# Reshaping an antibody against a DUF386 protein

Our target is a DUF386 domain-containing protein from Gammaproteobacteria, possibly a single domain of it. The site is mostly strands and loops, mixing charged side chains with hydrophobic patches.

Target sequence: MLYANINHLGAQVPYIHASFQQWIKEAVQIASAAEPGKYQLAQQDVFVVVAEATTEPQQQRQAEIHKNYIDVQILLSGKERLGYGLYPPTEYAELDALENDVVLFDSVSDEQFIDLNAGDFVIFYPNEPHRPLCASDEICAVKKAIVKIPRALCK

Starting antibody Fv: VH: EVQLVESGGGLIQPGGSLRLSCSASEFNIDDYHMTWVRQAPGKGLEWVSIIASGGRTYYADSVKGRFSISRDDSRNTLYLQMNSLRAEDTAVYYCARGPVDDSSSSYGGPLSIWGQGTMVTVSS VL: QSALTQPPSASGSPGQSVTISCTGTRSDVGEGRAVSWYQQHPGKAPKLIISEISIRPSGVPARFSGSKSGNRASLTVSGLQTEDEADYYCSSRGNGPYTQVFGTGTKVTVL

The two are predicted to dock like this:
Amino acid sequence: MLYANINHLGAQVPYIHASFQQWIKEAVQIASAAEPGKYQLAQQDVFVVVAEATTEPQQQRQAEIHKNYIDVQILLSGKERLGYGLYPPTEYAELDALENDVVLFDSVSDEQFIDLNAGDFVIFYPNEPHRPLCASDEICAVKKAIVKIPRALCK
Amino acid sequence: EVQLVESGGGLIQPGGSLRLSCSASEFNIDDYHMTWVRQAPGKGLEWVSIIASGGRTYYADSVKGRFSISRDDSRNTLYLQMNSLRAEDTAVYYCARGPVDDSSSSYGGPLSIWGQGTMVTVSS
Amino acid sequence: QSALTQPPSASGSPGQSVTISCTGTRSDVGEGRAVSWYQQHPGKAPKLIISEISIRPSGVPARFSGSKSGNRASLTVSGLQTEDEADYYCSSRGNGPYTQVFGTGTKVTVL
């Protein structure tokens, strides 16, 4: 998990895979002009989901993990609270794959929360629980870009 | 252009069956929540069914056990199998595209793309 | 799951504003949940005009606006034009996973 801002990429993400900065920049450029939907990046198998959504009270949100994709959750407008934890649920921790690369669940061990402002992003690695679209104070309309990066590209 | 086209409607007797199809153009239905909505003549919109990630399906109480939603990703086509049809099932049936099915949403709307609908008439 | 409540009709002259309400009937369906709006002309498919409370999809005129306060959502059509004569439906998340509920519908007449 890495918490950063799109206006400080060179300072905040210099020690991760070099292509992450380029993919984040490309995704933000696509999303700034795009309607909600799924868009390919120049790198084959890397794509961005552009979403317009509304936050909900935490108790109405589920958490999730992925096995094969790295999620870069970029907030473009509005305010969003993200839940996260260090450990997936035991029943899913040892699986090699998930149907559609996701499982949803309600409880995250020792869950922590981050409040994002526009331009903030979080990188969630495979097996890292995250609970998106939580309301911080009030429900809020948001625009997000979610970059999906296959873990196999980062070996 | 991004487009949905329904087909398979028609006149059927009570107790009969029909299969509706919805062909998608310029996007992969596999990536999105896909929904059927119906509208009886002179009435409002009624949510019928959704197919989400992994083939998970959900139904309105009025059609549970009688209707079955499915998709064929290789043909980029959504289906609604309607069995044990009743007079109250008479409606225009729309297929509609919801949000990207990326696991961060357990909500099937809003519905951004709609087909033009296909009419189902159940009459003796 | 009960439909969301809308007034059955609303009217205005060209250039006026019309506001349509959308209210949940039994639960927090409108409370804590986003509401979207659809326009339907006679014989045509519905069209999404307001997404997620106040987001206006590309190509939707700026005279359409949405808001929410408590369990009431509102669609406002300002500068009413003759082509705005249509049926309008609100929608929100239902009580079950992935379920949706529509409003009862409002017929807007341009006088």
């Amino acid at each position: 998990m890495l918490y950063a801002n799109i206006n400080h990429l060179g300072a905040q993400v210099p020690y991760i895979h070099a292509s992450f900065q380029q993919w984040i920049k490309e995704a933000v450029q696509i999303a700034s002009a795009a309607e909600p939907g799924k868009y390919q990046l120049a790198q084959q198998d890397v794509f961005v989901v552009v979403a317009e959504a509304t936050t909900e009270p935490q108790q109405q949100r589920q958490a999730e993990i992925h096995k094969n994709y790295i999620d870069v959750q970029i907030l473009l407008s509005g305010k969003e609270r993200l839940g996260y934890g260090l450990y997936p649920p035991t029943e899913y921790a040892e699986l090699d794959a998930l149907e559609n690369d996701v499982v949803l669940f309600d409880s995250v061990s020792d869950e922590q929360f981050i409040d994002l402002n526009a331009g903030d992003f979080v990188i969630f690695y495979p097996n890292e629980p995250h609970r998106p679209l939580c309301a911080s104070d009030e429900i809020c309309a948001v625009k997000k870009a979610i970059v999906k990066i296959p873990r196999a590209l980062c070996k | 252009e991004v487009q949905l086209v329904e087909s398979g409607g028609g006149l059927i007797q009570p107790g009969g069956s029909l299969r509706l199809s919805c062909s998608a153009s310029e996007f992969n239905i596999d990536d999105y929540h896909m929904t059927w909505v119906r509208q009886a003549p002179g009435k409002g919109l009624e949510w019928v069914s959704i197919i989400a990630s992994g083939g998970r399906t959900y139904y309105a109480d009025s059609v549970k056990g009688r209707f079955s939603i499915s998709r064929d990703d290789s043909r980029n086509t959504l289906y609604l199998q309607m069995n044990s049809l009743r007079a109250e099932d008479t409606a225009v049936y729309y297929c509609a595209r919801g949000p990207v099915d990326d696991s961060s949403s357990s909500y099937g709307g809003p519905l951004s793309i709609w087909g033009q609908g296909t009419m189902v008439t159940v009459s003796s | 799951q009960s439909a969301l409540t809308q007034p059955p009709s609303a009217s205005g002259s060209p250039g006026q504003s019309v506001t349509i309400s959308c209210t949940g009937t039994r639960s927090d369906v409108g409370e804590g949940r986003a509401v979207s709006w659809y326009q339907q002309h006679p014989g045509k498919a519905p069209k999404l005009i307001i997404s997620e409370i106040s987001i206006r999809p590309s190509g939707v005129p700026a005279r359409f606006s949405g808001s929410k306060s408590g369990n009431r959502a509102s669609l406002t059509v300002s500068g009413l034009q003759t082509e705005d004569e249509a049926d309008y439906y609100c929608s929100s998340r239902g009580n079950g996973p992935y379920t949706q509920v529509f409003g009862t519908g409002t017929k807007v007449t341009v006088l």

Numbering runs sequentially along each chain. Nothing here is measured in a lab: the structures are predicted, and each outcome is a model's judgement of the interface.

At the start, heavy-chain D31 forms a salt bridge with target K38, and light-chain R93 forms one with target E56. Heavy-chain V100 rests on target G37 and V49. Each variant is built from and compared with the best design so far, which we call the reference.

## 1. Heavy-chain G54M

We begin in CDR-H2 with G54M, which underperforms badly in silico. The glycine only grazes target E99 and N100, and with methionine the model cannot place the antibody reliably. A long side chain may crowd this target loop. We keep the starting design.

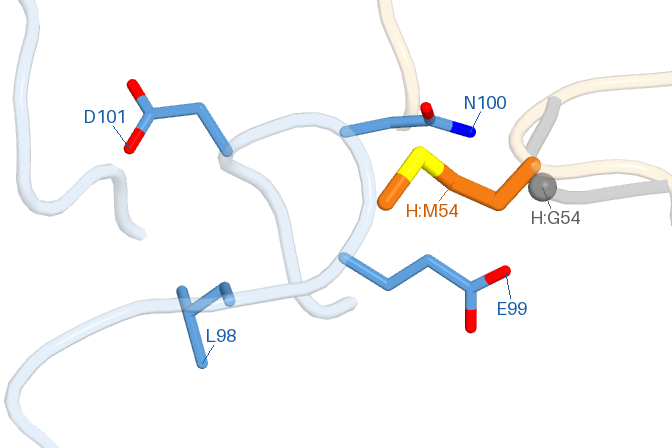
Heavy-chain G54M is overlaid on the earlier pose near target E99 and N100, with old in gray, new in orange and target residues in blue. Dashes in these pictures mark polar contacts in a single prediction; some don't hold up in repeat predictions, and the text doesn't count them.

## 2. Heavy-chain G54N

G54N, at the same position, ties with the reference. Asparagine just brushes target N100. Elsewhere, the light chain gains contacts with target E52, while heavy-chain S104 loses its packing on target P132. Glycine is evidently replaceable, but the reference stands.

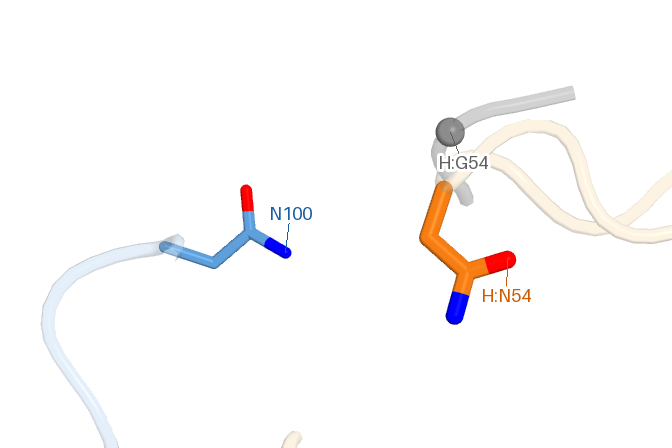
Heavy-chain G54N appears beside target N100, with the old binder overlaid on the new pose.

## 3. Heavy-chain Y32D and S105D

Y32D in CDR-H1 and S105D in CDR-H3 together underperform by a wide margin. The tyrosine lay against target G37 and hydrogen-bonded to the K38 backbone, whereas the serine hardly reached target R61. Losing the ring could be costly, but without a dependable pose or separate swaps we cannot assign blame.

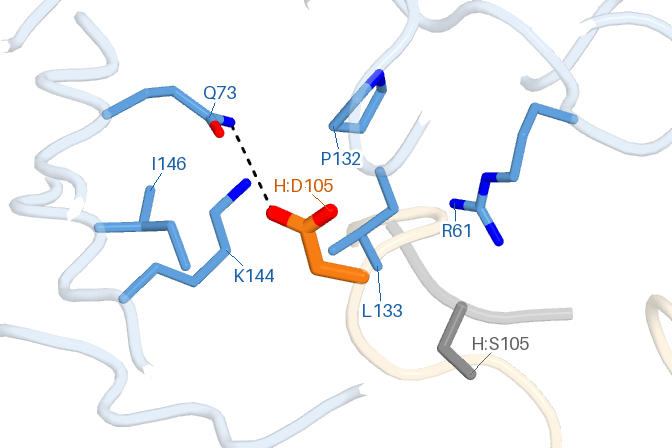
Heavy-chain S105D is shown with target R61, P132 and K144.

## 4. Heavy-chain D31L and light-chain G32A

Pair heavy-chain D31L with light-chain G32A, and the design underperforms severely, leaving no trustworthy pose. Leucine cannot keep the CDR-H1 salt bridge to target K38, a plausible cause. The alanine, replacing a CDR-L1 glycine close to target P57, may also contribute.

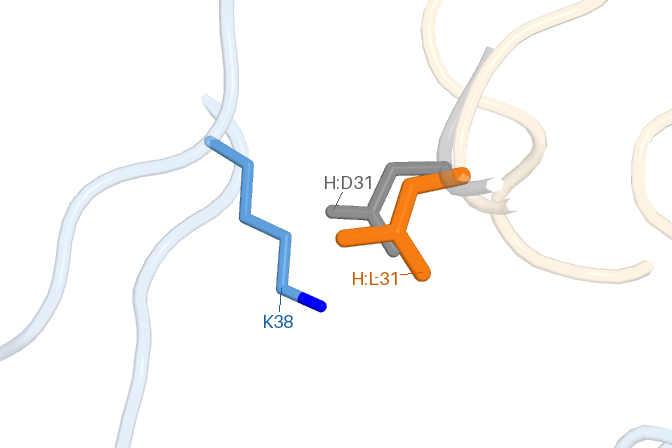
Heavy-chain D31L is overlaid on the earlier pose beside target K38.

## 5. Light-chain G32D

Now take G32D alone: it outperforms the reference in silico. Where glycine skimmed target E56, P57, Q60 and I139, aspartate settles against P57. Heavy-chain G54 and S106 gain hydrogen bonds to target N100 and E56 respectively, although light-chain I55 slips off target A141. The aspartate makes no salt bridge, so the benefit may lie in fit. This becomes our reference.

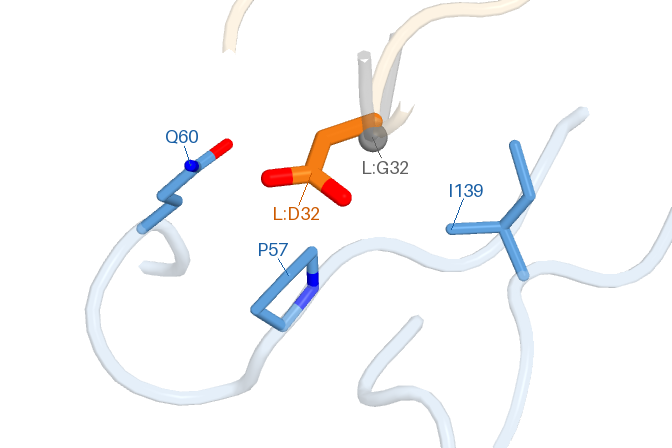
Light-chain G32D is shown with target P57, Q60 and I139.

## 6. Heavy-chain G54V and light-chain R93Y

Heavy-chain G54V with light-chain R93Y underperforms heavily, and its placement is uncertain. Tyrosine removes the CDR-L3 charge that paired with target E56, while valine might disturb the glycine's backbone hydrogen bond to target N100. Either could explain the drop.

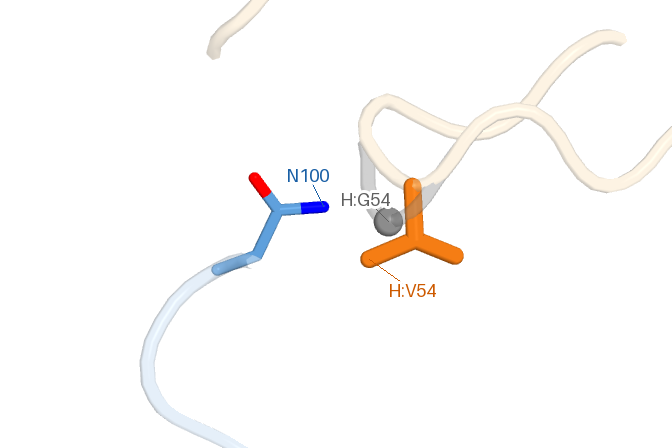
Heavy-chain G54V appears beside target N100.

## 7. Heavy-chain S103L and light-chain R93K

With heavy-chain S103L and light-chain R93K, performance is about unchanged. Lysine preserves the salt bridge to target E56, suggesting that positive charge is what matters there. The CDR-H3 serine was only marginally near target E64 and P132, and leucine finds no lasting partner. Neither swap is kept.

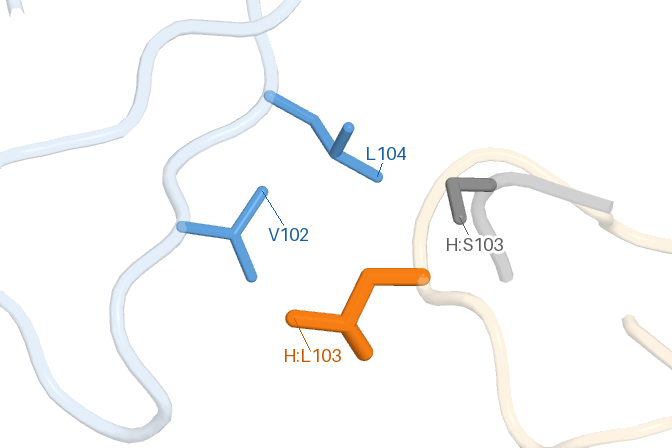
Heavy-chain S103L is shown with target V102 and L104, the old binder overlaid on the new pose.

## 8. Heavy-chain S104T

S104T adds a methyl group in CDR-H3, and it underperforms sharply. In this reference the serine sits at the fringe of target L133 and I146; with threonine, no reliable complex emerges. Those light contacts do not explain so large a loss.

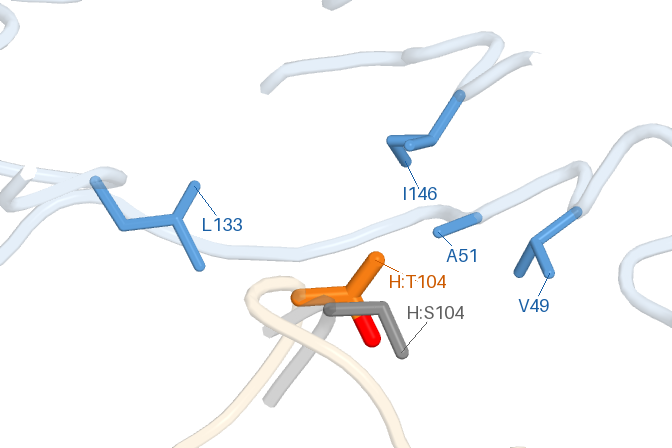
Heavy-chain S104T appears with target V49, A51, L133 and I146.

## 9. Heavy-chain S104W

S104W comes out level with the reference. Tryptophan spreads across target V49, A51, P132, L133 and I146, and its backbone hydrogen-bonds to target R61, while heavy-chain G54 loses its bond to target N100. There is room here, so threonine's problem may be branching next to the backbone. Filling the space brings no net gain, and serine stays.

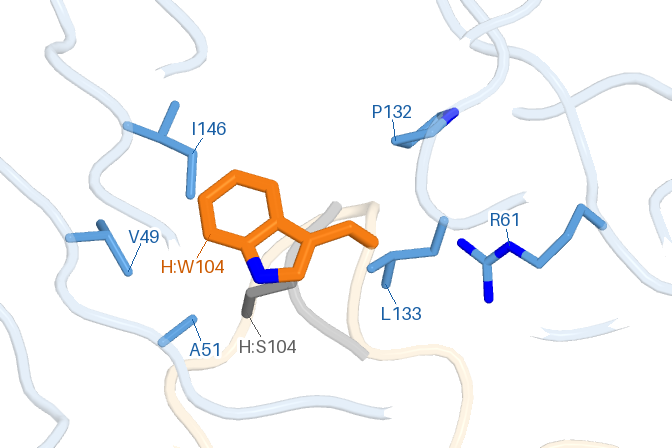
Heavy-chain S104W is shown among target V49, A51, R61, P132, L133 and I146.

## 10. Light-chain E52V

Moving to CDR-L2, E52V outperforms the reference. The glutamate lay on target A53 and hydrogen-bonded to T54. Valine gives up that bonding and nestles against target E52 and A53. Nearby, light-chain S51 gains a hydrogen bond to target E52, light-chain D32 gains one to target Q60, and light-chain I53 meets target I139. The heavy-chain bonds gained in variant 5 disappear.

Removing a negative charge near the target's own E52 plausibly lets this loop sit more snugly on the strand. We carry valine forward.

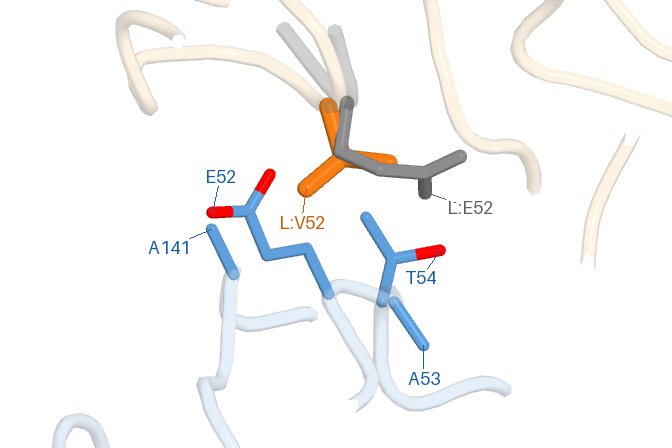
Light-chain E52V appears with target E52, A53, T54 and A141.

## 11. Heavy-chain S104K

S104K makes little difference in silico. Serine here hydrogen-bonds to target R61. Lysine bonds to R61 through its backbone and adds packing, salt bridges to target E64 and D71, and a hydrogen bond to target H66. However, it approaches the like charge of target K148, and heavy-chain Y32 loses its bond to target K38. These effects may cancel, and the reference holds.

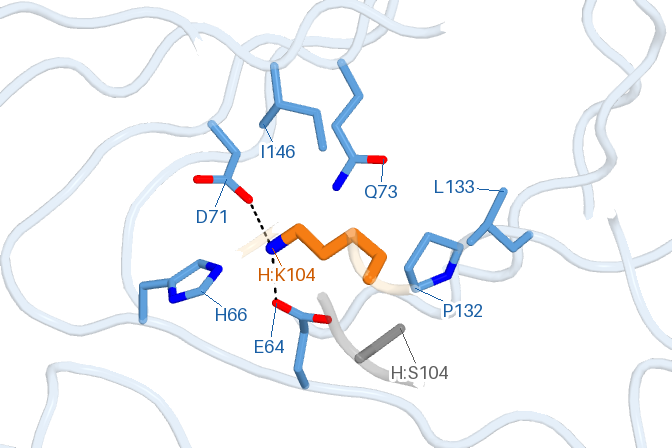
Heavy-chain S104K is shown with target E64, H66, D71 and P132.

## 12. Heavy-chain Y32W and R97P

The combination of Y32W and R97P greatly underperforms, with no credible pose. Tryptophan may not fit where tyrosine met target G37 and K38. The arginine scarcely contacted target P36, but proline could distort the base of CDR-H3. We cannot separate these possibilities.

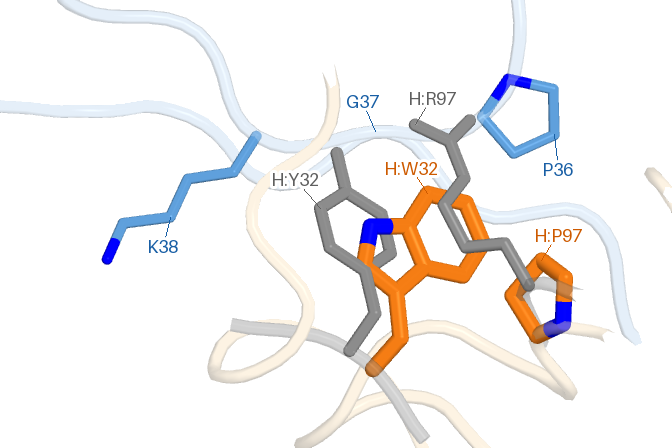
Heavy-chain Y32W and R97P appear with target P36, G37 and K38.

## 13. Heavy-chain G54P and S106L

Next come G54P and S106L, which together outperform the reference. Proline makes no persistent contact where glycine grazed target E99 and N100. In CDR-H3, leucine just reaches target Q60 and R61, where serine had no stable partner. Heavy-chain S104 gains a hydrogen bond to target E64 and packing on P132, while heavy-chain Y32 and light-chain D32 lose hydrogen bonds.

The benefit may come indirectly through loop shape, and neither swap can claim it alone. Both enter the reference.

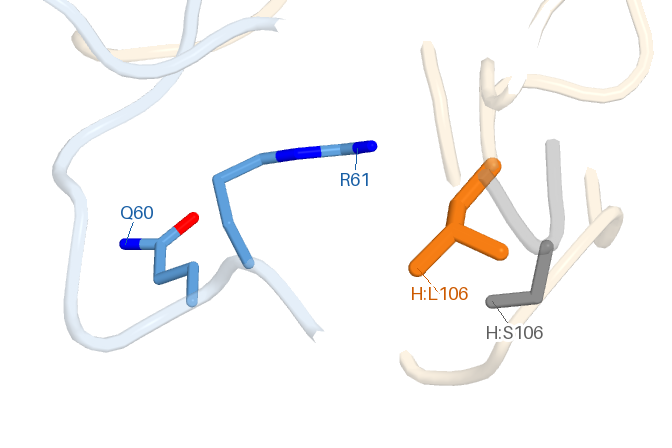
Heavy-chain S106L is shown beside target Q60 and R61.

## 14. Heavy-chain S104T

On this new background, S104T underperforms again, though less drastically. Serine hydrogen-bonded to target R61 and E64 and leaned on P132. Threonine loses that bonding and merely skirts E64, P132, L133 and I146. Since tryptophan and lysine were tolerated, branching at the beta carbon remains a reasonable suspect.

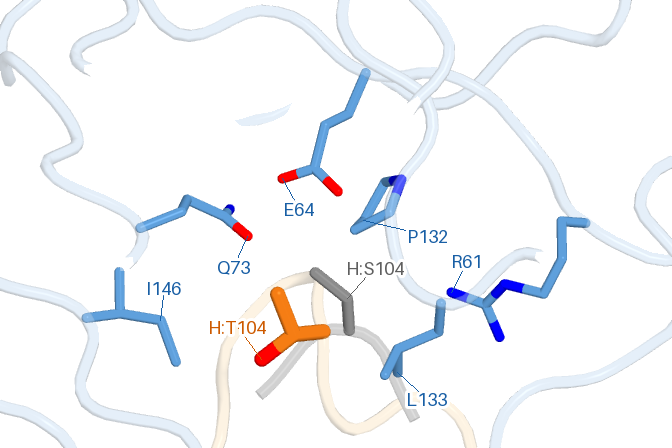
Heavy-chain S104T appears with target R61, E64 and P132.

## 15. Heavy-chain D102L and S103I

Making CDR-H3 more hydrophobic with D102L and S103I gives a variant that underperforms. Leucine trades a salt bridge with target K38 for contact with target F47. Isoleucine presses on target V49, which serine only brushed, and heavy-chain S104 loses its packing on target P132. The new nonpolar contacts apparently fail to repay the losses.

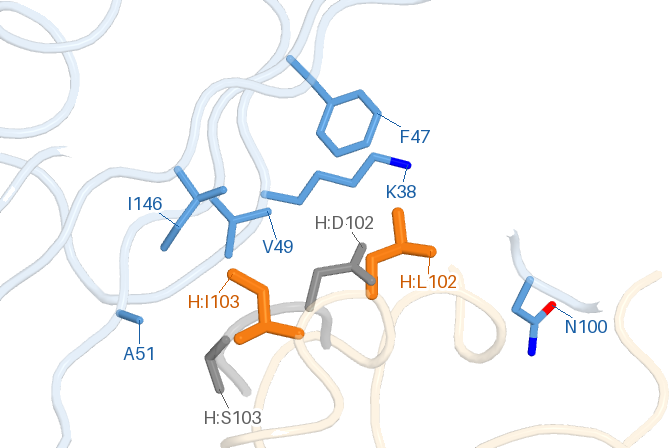
Heavy-chain D102L and S103I are shown with target K38, F47 and V49.

## 16. Light-chain A34P

In CDR-L1, A34P roughly matches the reference. Alanine and proline both rest against target T54, so either compact side chain seems adequate. We retain alanine.

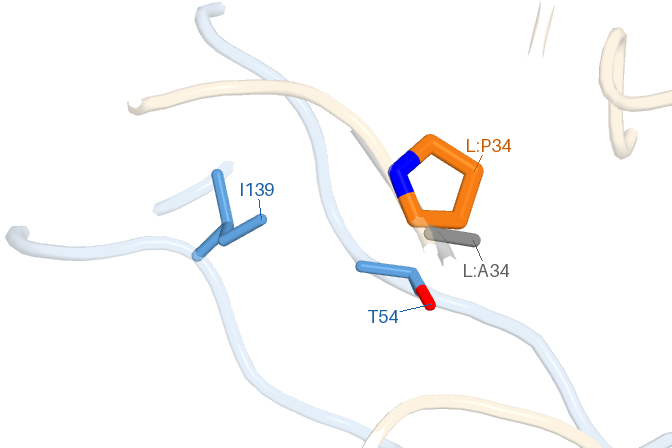
Light-chain A34P appears with target T54 and I139.

## What this target wants

The best design is variant 13, carrying light-chain G32D and E52V with heavy-chain G54P and S106L. It far outperforms the start in silico, and its interface is confidently predicted.

Final design: VH: EVQLVESGGGLIQPGGSLRLSCSASEFNIDDYHMTWVRQAPGKGLEWVSIIASPGRTYYADSVKGRFSISRDDSRNTLYLQMNSLRAEDTAVYYCARGPVDDSSSLYGGPLSIWGQGTMVTVSS VL: QSALTQPPSASGSPGQSVTISCTGTRSDVGEDRAVSWYQQHPGKAPKLIISVISIRPSGVPARFSGSKSGNRASLTVSGLQTEDEADYYCSSRGNGPYTQVFGTGTKVTVL

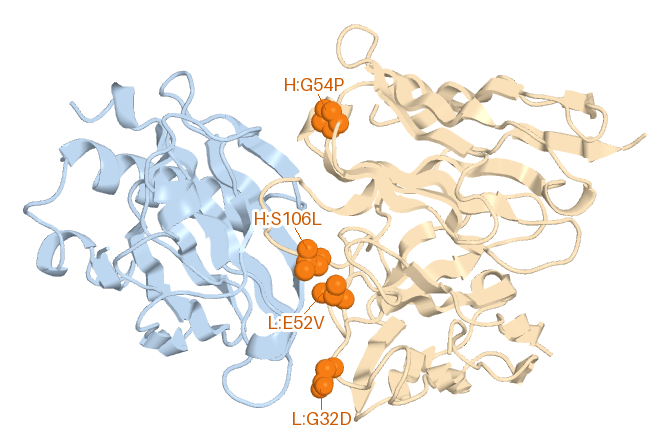
The whole final complex shows the target in pale blue, the binder in pale orange and the changed side chains as orange spheres.

The predictions favor complementary charges: acidic heavy-chain D31 and D102 at target K38, and arginine or lysine at light-chain 93 for target E56. They also favor compact packing, with heavy-chain V100 on target G37, V49 and A51, light-chain V52 along target E52 to T54, and light-chain D32 on target P57. Heavy-chain Y32 covers target G37, while light-chain I53 and I55 reach target I139 and A141.

At heavy-chain 104, serine suffices to engage target R61, E64 and P132, and larger residues add contacts without predicted benefit. Heavy-chain P54 and L106 are favored as a pair, despite little direct contact.

The predictions argue against threonine at heavy-chain 104 and methionine at heavy-chain 54. Replacing heavy-chain Y32 or removing the salt bridges also looks risky, although that evidence comes only from combined swaps.